Student: The target is an HTH cro/C1-type domain-containing protein from Xanthomonadales: MAGPGQPSLFARRLRQARERAALSQYELGLRAGLDASVAGPRINQYENGVHEPRQQTAQQIADALGIPPAFFYTGDDDLARLLLAWPGLSKEKRRKVADLVDGKSKAVTPAAPAKKRVRRKP

The starting minibinder is: MEELARMVAEIPKDRKEALAAFELRSKYRREVKESSLSEEEKERLRRRLAGFQKKLLRRSAELEAEAAAQ

Modelled complex:
């Protein structure tokens, strides 16, 4: 797979998500269901691009991190950032995103832009 | 078995306790794998350990949300 000097997309995203969650490789491996004797070393191998996990294992790691597994396969940095944020978005914010994507943001009641257009002080 | 029942009954109160619970689950899972139990009993215990894993993940998410709210 990717060599040591050029980490694979999966490896880079995994390290990014783990560090964002403030988990050690050992902690993440345990949360993903790996045996304690290999939890740290296995995650380390994934982060160094030695192996890419099978889909089931990648899903378990994503579940342990609380993120969509799609994050690991997303090269677009902006989309990846959105994927990290998605689980924490309120239903209202998710609806606003859907409206924007569908081209309906102006046709739907405009977000009463008092908060956005207004920084006017009385 | 009694260790597993005790683990499931105890709710981790912080991240350190949650980590210890994940470690204990891993230890017991290995003990089951290495045991002389029948394959039927091993499979039953593996399913219980998988359920416990899911409970620990949910609890860990709650603890993270509580920390973020502060």
């Amino acid at each position: 797979m990717a060599g040591p000097g050029q980490p694979s997309l999966f490896a880079r995203r995994l390290r990014q998500a783990r560090e964002r969650a403030a988990l050690s490789q050992y902690e993440l491996g345990l949360r993903a269901g790996l045996d304690a004797s290999v939890a740290g070393p296995r995650i380390n191998q994934y982060e160094n691009g030695v192996h890419e996990p099978r889909q089931q294992t990648a899903q378990q790691i994503a579940d342990a991190l609380g993120i969509p597994p799609a994050f690991f396969y997303t090269g677009d940095d902006d989309l990846a950032r959105l994927l990290l944020a998605w689980p924490g978005l309120s239903k209202e914010k998710r609806r606003k995103v859907a409206d924007l994507v569908d081209g309906k943001s102006k046709a739907v009641t405009p977000a009463a832009p008092a908060k956005k257009r207004v920084r006017r002080k009385p | 078995m009694e260790e597993l029942a005790r683990m499931v009954a105890e709710i981790p109160k912080d991240r350190k306790e949650a980590l210890a619970a994940f470690e204990l689950r891993s230890k017991y899972r290995r003990e089951v794998k290495e045991s002389s139990l029948s394959e039927e009993e091993k499979e039953r215990l593996r399913r219980r350990l998988a359920g416990f894993q899911k409970k620990l993940l949910r609890r860990s998410a709650e603890l993270e949300a509580e920390a973020a709210a502060q």

Tutor: All the structures and outcomes here are model predictions, untested by experiment.

Student: Is the Ser60Asp candidate a stronger binder than the starting design, our template?

Tutor: No, it is predicted to be weaker. Ser60, on binder helix 3, only grazes target Arg31, whereas aspartate forms a salt bridge with it. But binder Arg15 loses its hydrogen bond to the target's Ala22 backbone and its salt bridge to target Glu27, and binder Leu19 comes off Glu27. Those losses probably outweigh the gain.

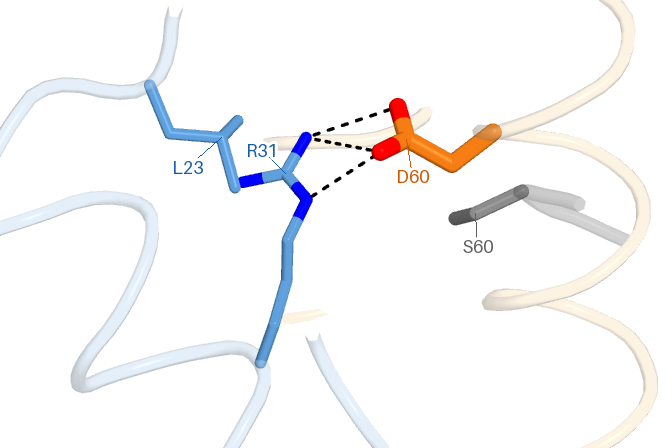
Ser60Asp beside target Leu23 and Arg31, with the old side chain gray, the new one orange and target residues blue. In every panel, a dashed line is a polar contact in that particular model; the text counts only contacts that most of the models share.

Student: Would you expect Gln53Met to destabilise the complex?

Tutor: Yes, it is likely much less stable. Gln53, on helix 3, hydrogen-bonds to the backbone of target Leu30 and Arg31. Methionine cannot donate such bonds, which may be why this candidate has no reliable predicted placement.

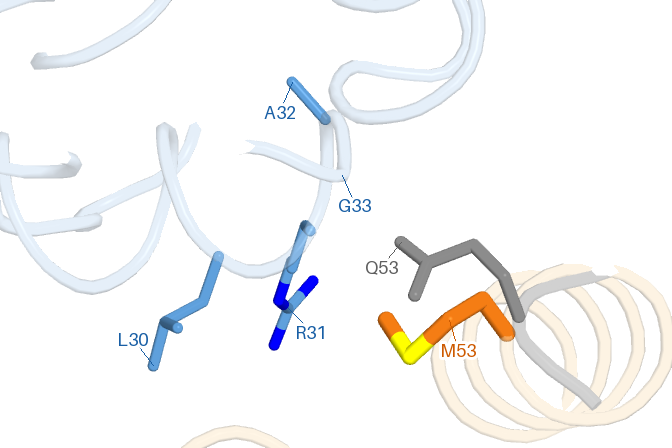
Gln53Met overlaid on the template's pose, near target Leu30 and Arg31.

Student: How would Gln53Leu change engagement with the target?

Tutor: It greatly weakens predicted engagement. Leucine also removes the amide, and the binder's position again becomes uncertain. Hydrophobic bulk seems a poor substitute for those backbone bonds.

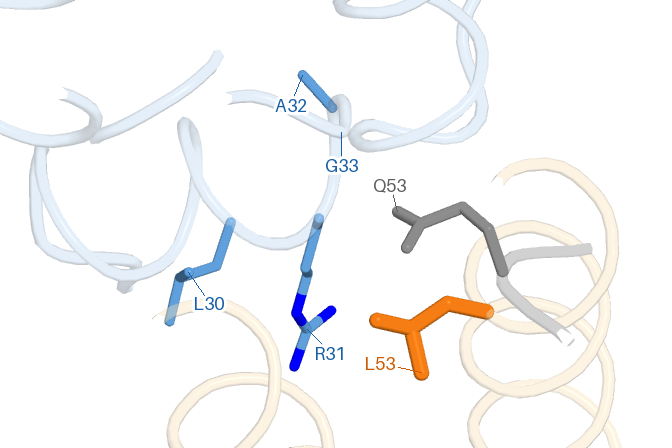
Gln53Leu overlaid on the template's pose, near target Leu30 and Arg31.

Student: What consequence do Glu23Gln, Ser60Tyr and Glu64His together have for binding?

Tutor: Predicted binding becomes far weaker. Glu23, on helix 2, hydrogen-bonds to target Tyr26 and rests against it and Leu30, while binder Ser60 and Glu64 skim target Arg31. The candidate has no dependable pose, and no single swap can be blamed.

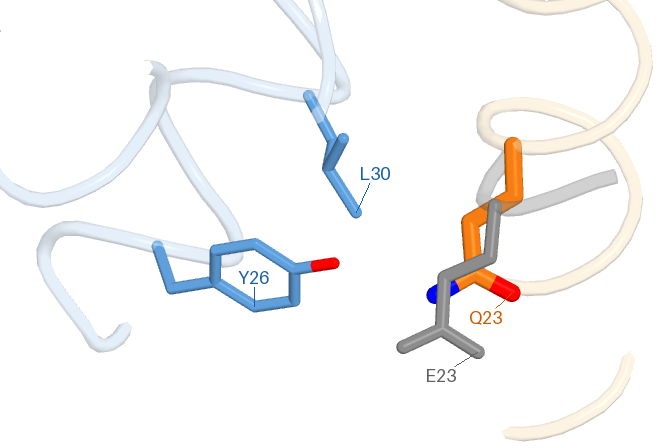
Glu23Gln beside target Tyr26 and Leu30.

Student: Where does Leu57Gln belong: stronger binder, weaker binder or no change?

Tutor: Weaker binder, by prediction. Leu57, on helix 3, lies against target Arg31 and Ala64; glutamine trades that for a hydrogen bond to the Arg31 backbone. Binder Arg15 gains contacts with target Ala21 and Leu23 but loses its salt bridge, and binder Gln53 loses its bond to target Leu30. Leucine's packing may help hold these polar contacts in place.

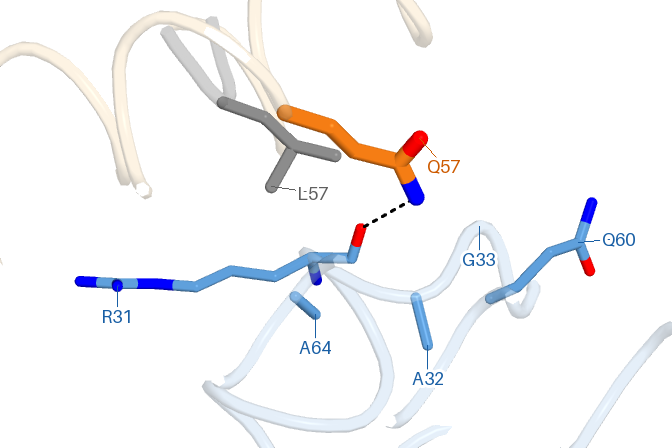
Leu57Gln among target Arg31, Gln60 and Ala64.

Student: Does a candidate with Phe22Trp, Ser26Lys and Glu64His bind less well than the template?

Tutor: Yes, far less well in the model. On helix 2, Phe22 covers target Leu30 and Arg31, and Ser26 touches target Ala36 and hydrogen-bonds to its backbone. Larger side chains might crowd this patch, but with three swaps and no trustworthy pose, that is conjecture.

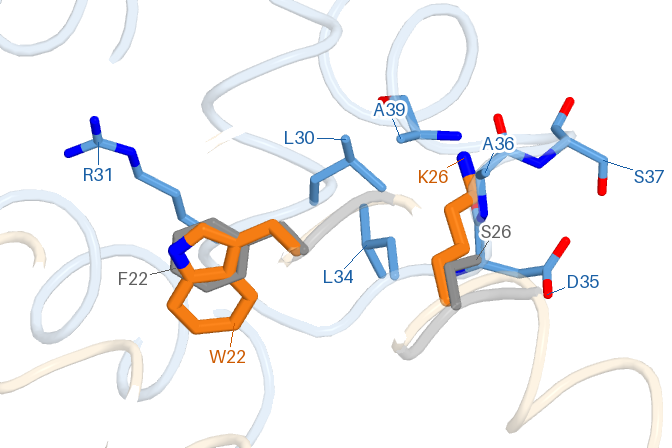
Phe22Trp and Ser26Lys overlaid on the template's pose, near target Leu30, Arg31 and Ala36.

Student: Is the candidate with Leu19Asp, Ser26Asn and Lys55Arg a stronger binder?

Tutor: Yes, it is predicted to be stronger, and becomes the template. On helix 2, Leu19 leans on target Glu27; aspartate instead touches target Leu30 and forms a salt bridge with Arg31, despite Glu27's like charge nearby. Asn26 exchanges serine's contacts for hydrogen bonds to the target backbone at Leu30 and Leu34, and fits against Gly33 and Leu34. Position 55, on helix 3, makes no lasting contact either way.

Elsewhere, binder Arg30 settles against target Asp35 and binder Ser60 hydrogen-bonds to target Arg31, though Gln53 loses its bond to target Leu30. Asp19 and Asn26 are plausible contributors, but neither swap is tried alone.

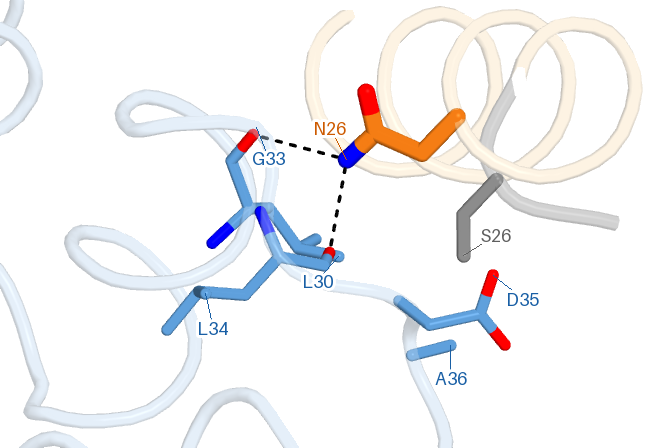
Ser26Asn beside target Leu30, Gly33, Leu34 and Ala36.

Student: Would you expect Ala18Gly to destabilise the complex?

Tutor: Yes, it is likely destabilised. Ala18, on helix 2, only brushes target Arg31, and glycine makes no stable contact, so the contacts explain little. Glycine's flexibility may loosen the helix.

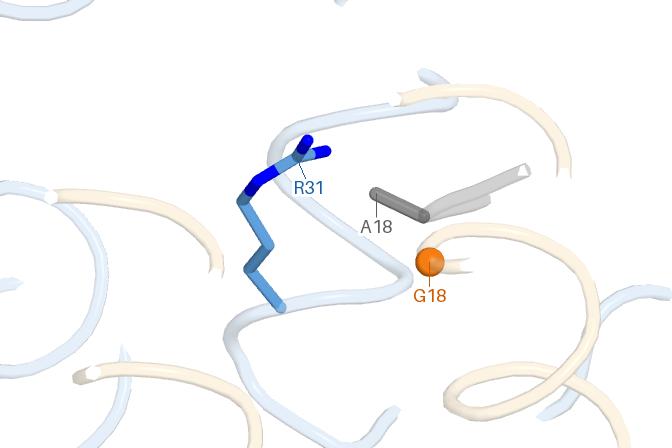
Ala18Gly beside target Arg31.

Student: How would Asp19Glu change engagement?

Tutor: It weakens modelled engagement. The longer side chain lies against target Tyr26 and Leu30 and gives up the salt bridge to Arg31. Binder Glu64 pairs with that arginine instead, but Ser60 loses its bond to it, and binder Arg30 loses its packing against target Asp35. Reach appears to matter as well as charge.

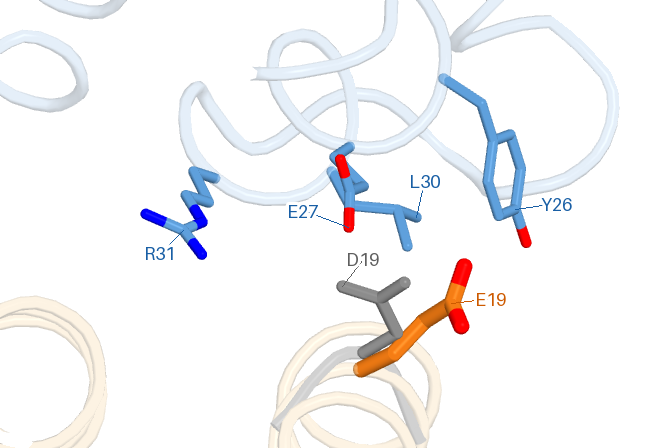
Asp19Glu among target Tyr26, Glu27, Leu30 and Arg31.

Student: What do Asn26Tyr, Gln53Leu and Ala65Arg do to binding?

Tutor: Computed binding becomes far weaker, with no convincing pose. Binder Ala65 has no regular target contact, but Asn26 and Gln53 both bond to the target backbone. Losing both amides is a plausible cause, consistent with Gln53Leu alone earlier.

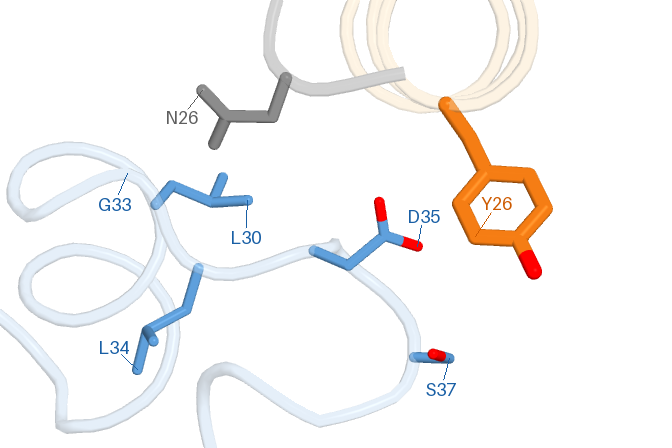
Asn26Tyr overlaid on the template's pose, near target Leu30, Gly33 and Leu34.

Student: How would you sort Glu64Arg: stronger, weaker or no change?

Tutor: Stronger, as predicted binding goes, so Arg64 joins the template. Glu64, on helix 3, hardly reaches target Ala21 and Leu23, whereas arginine lies against Leu23. That packing apparently outweighs having a positive charge near target Arg31.

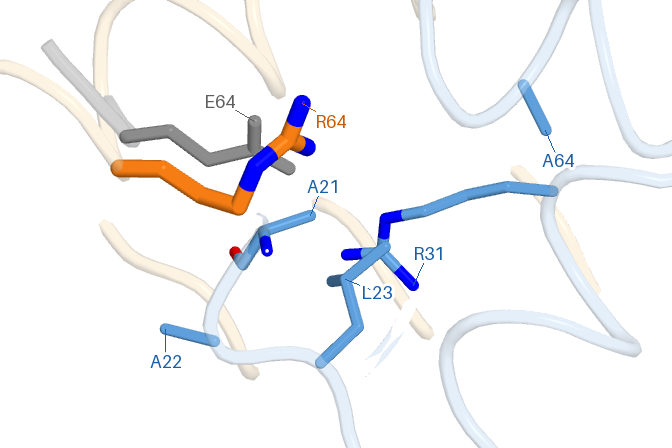
Glu64Arg near target Ala21, Leu23 and Arg31.

Student: Does the candidate with Glu23Met, Arg30Thr and Leu57Ile bind less well?

Tutor: Yes, it is expected to bind far less well. Met23 touches target Leu30 and Ala36 but lacks the hydrogen bond to Tyr26. Thr30, on helix 2, loses the salt bridge to target Asp35, while Ile57 keeps leucine's partners. Binder Asn26 also stops packing against target Leu34. The lost bridge is a reasonable suspect, though it isn't isolated.

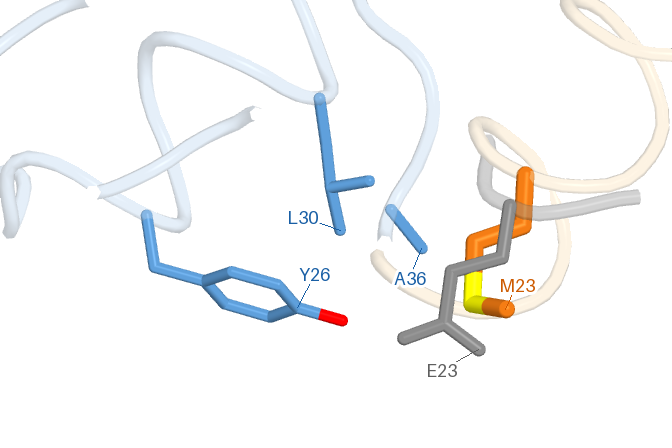
Glu23Met beside target Tyr26, Leu30 and Ala36.

Student: Do Glu23Asp, Arg29Glu and Leu57Gln make a stronger binder?

Tutor: No, a far weaker one is predicted, and its placement is uncertain. The swaps shorten the side chain that bonds to target Tyr26, reverse a helix 2 charge at the edge of target Gly33 and Gln60, and repeat the unfavorable Leu57Gln. Their effects can't be separated.

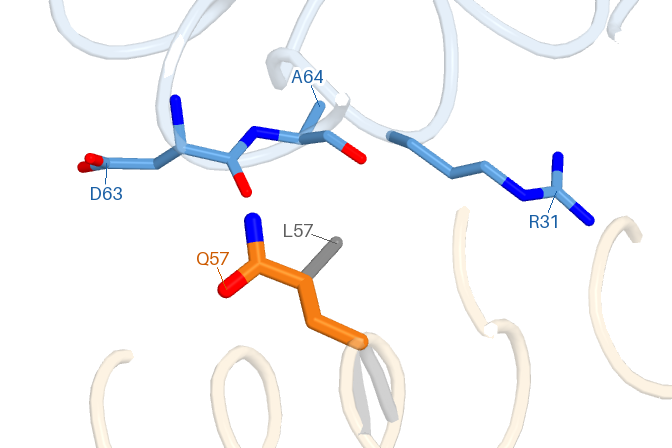
Leu57Gln overlaid on the template's pose, near target Arg31, Asp63 and Ala64.

Student: Would Glu23Thr, Asn26Tyr and Ser60Tyr destabilise the complex?

Tutor: Yes, probably severely. All three template residues make hydrogen bonds: Glu23 to target Tyr26, Asn26 to the target backbone and Ser60 to target Arg31. Bulky tyrosines may not fit, but there is no reliable pose to show it.

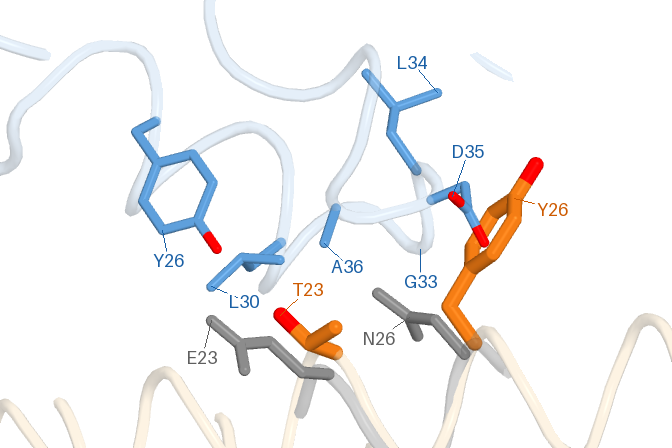
Binder Asn26Tyr and Glu23Thr overlaid on the template's pose, near target Tyr26, Leu30 and Leu34.

Student: How would Glu23Ile change engagement?

Tutor: It leaves predicted engagement about the same, so the template keeps Glu23. Isoleucine loses the hydrogen bond to target Tyr26, stays against Leu30 and adds contact with Ala36. That bond seems dispensable, at least when packing replaces it.

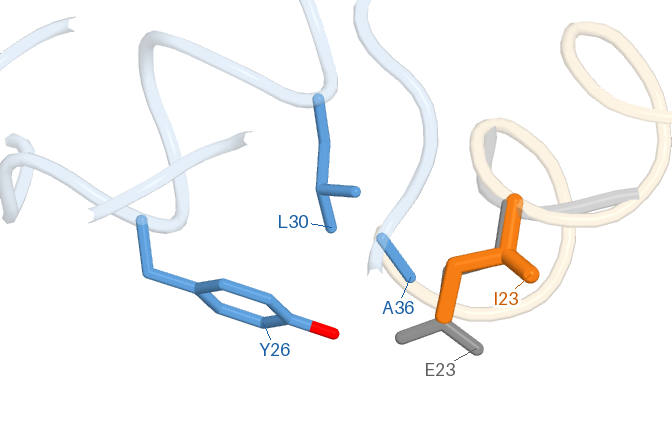
Glu23Ile beside target Tyr26, Leu30 and Ala36.

Student: What consequence does Phe22Tyr have for binding?

Tutor: Predicted binding becomes far weaker. The ring still covers target Leu30 and Arg31, but binder Ser60 loses its bond to Arg31, and binder Arg64 leaves target Leu23 and Arg31. Accommodating the extra hydroxyl may disturb these neighbours.

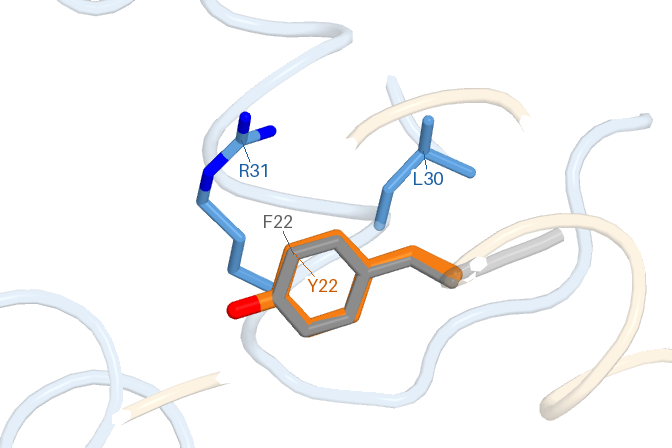
Phe22Tyr beside target Leu30 and Arg31.

Student: Which design comes out best overall?

Tutor: The one carrying Leu19Asp, Ser26Asn, Lys55Arg and Glu64Arg. It is predicted to bind far better than the start, with a confidently modelled interface.

Its sequence is: MEELARMVAEIPKDRKEADAAFELRNKYRREVKESSLSEEEKERLRRRLAGFQKRLLRRSAELRAEAAAQ

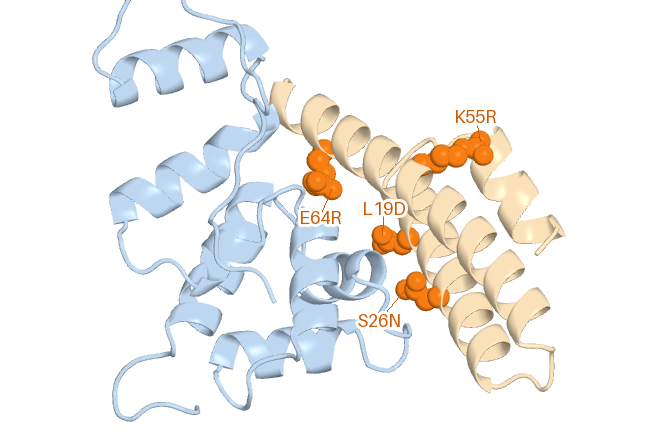
The final complex, with the target pale blue, the binder pale orange and side chains that differ from the start as orange spheres.

Student: So what does this target want from a binder?

Tutor: The predictions favor surrounding target Leu30 and Arg31. On the binder, that means phenylalanine at 22 and leucine at 57 for packing, a short acid at 19 for the salt bridge, and a small hydrogen-bonding serine at 60. Amides at 26 and 53 hold the target backbone. Around this centre, binder Arg15 and Arg30 pair with target Glu27 and Asp35, and binder Arg64 rests on target Leu23. Position 23 accepts either glutamate or isoleucine.

The predictions argue against hydrophobic replacements at 53, tyrosine at 22, glutamine at 57, glycine at 18, glutamate at 19 and aspartate at 60. Large residues at 26 and loss of Arg30 also look risky, though they appear only alongside other swaps. Throughout, a new contact has to be weighed against those it displaces.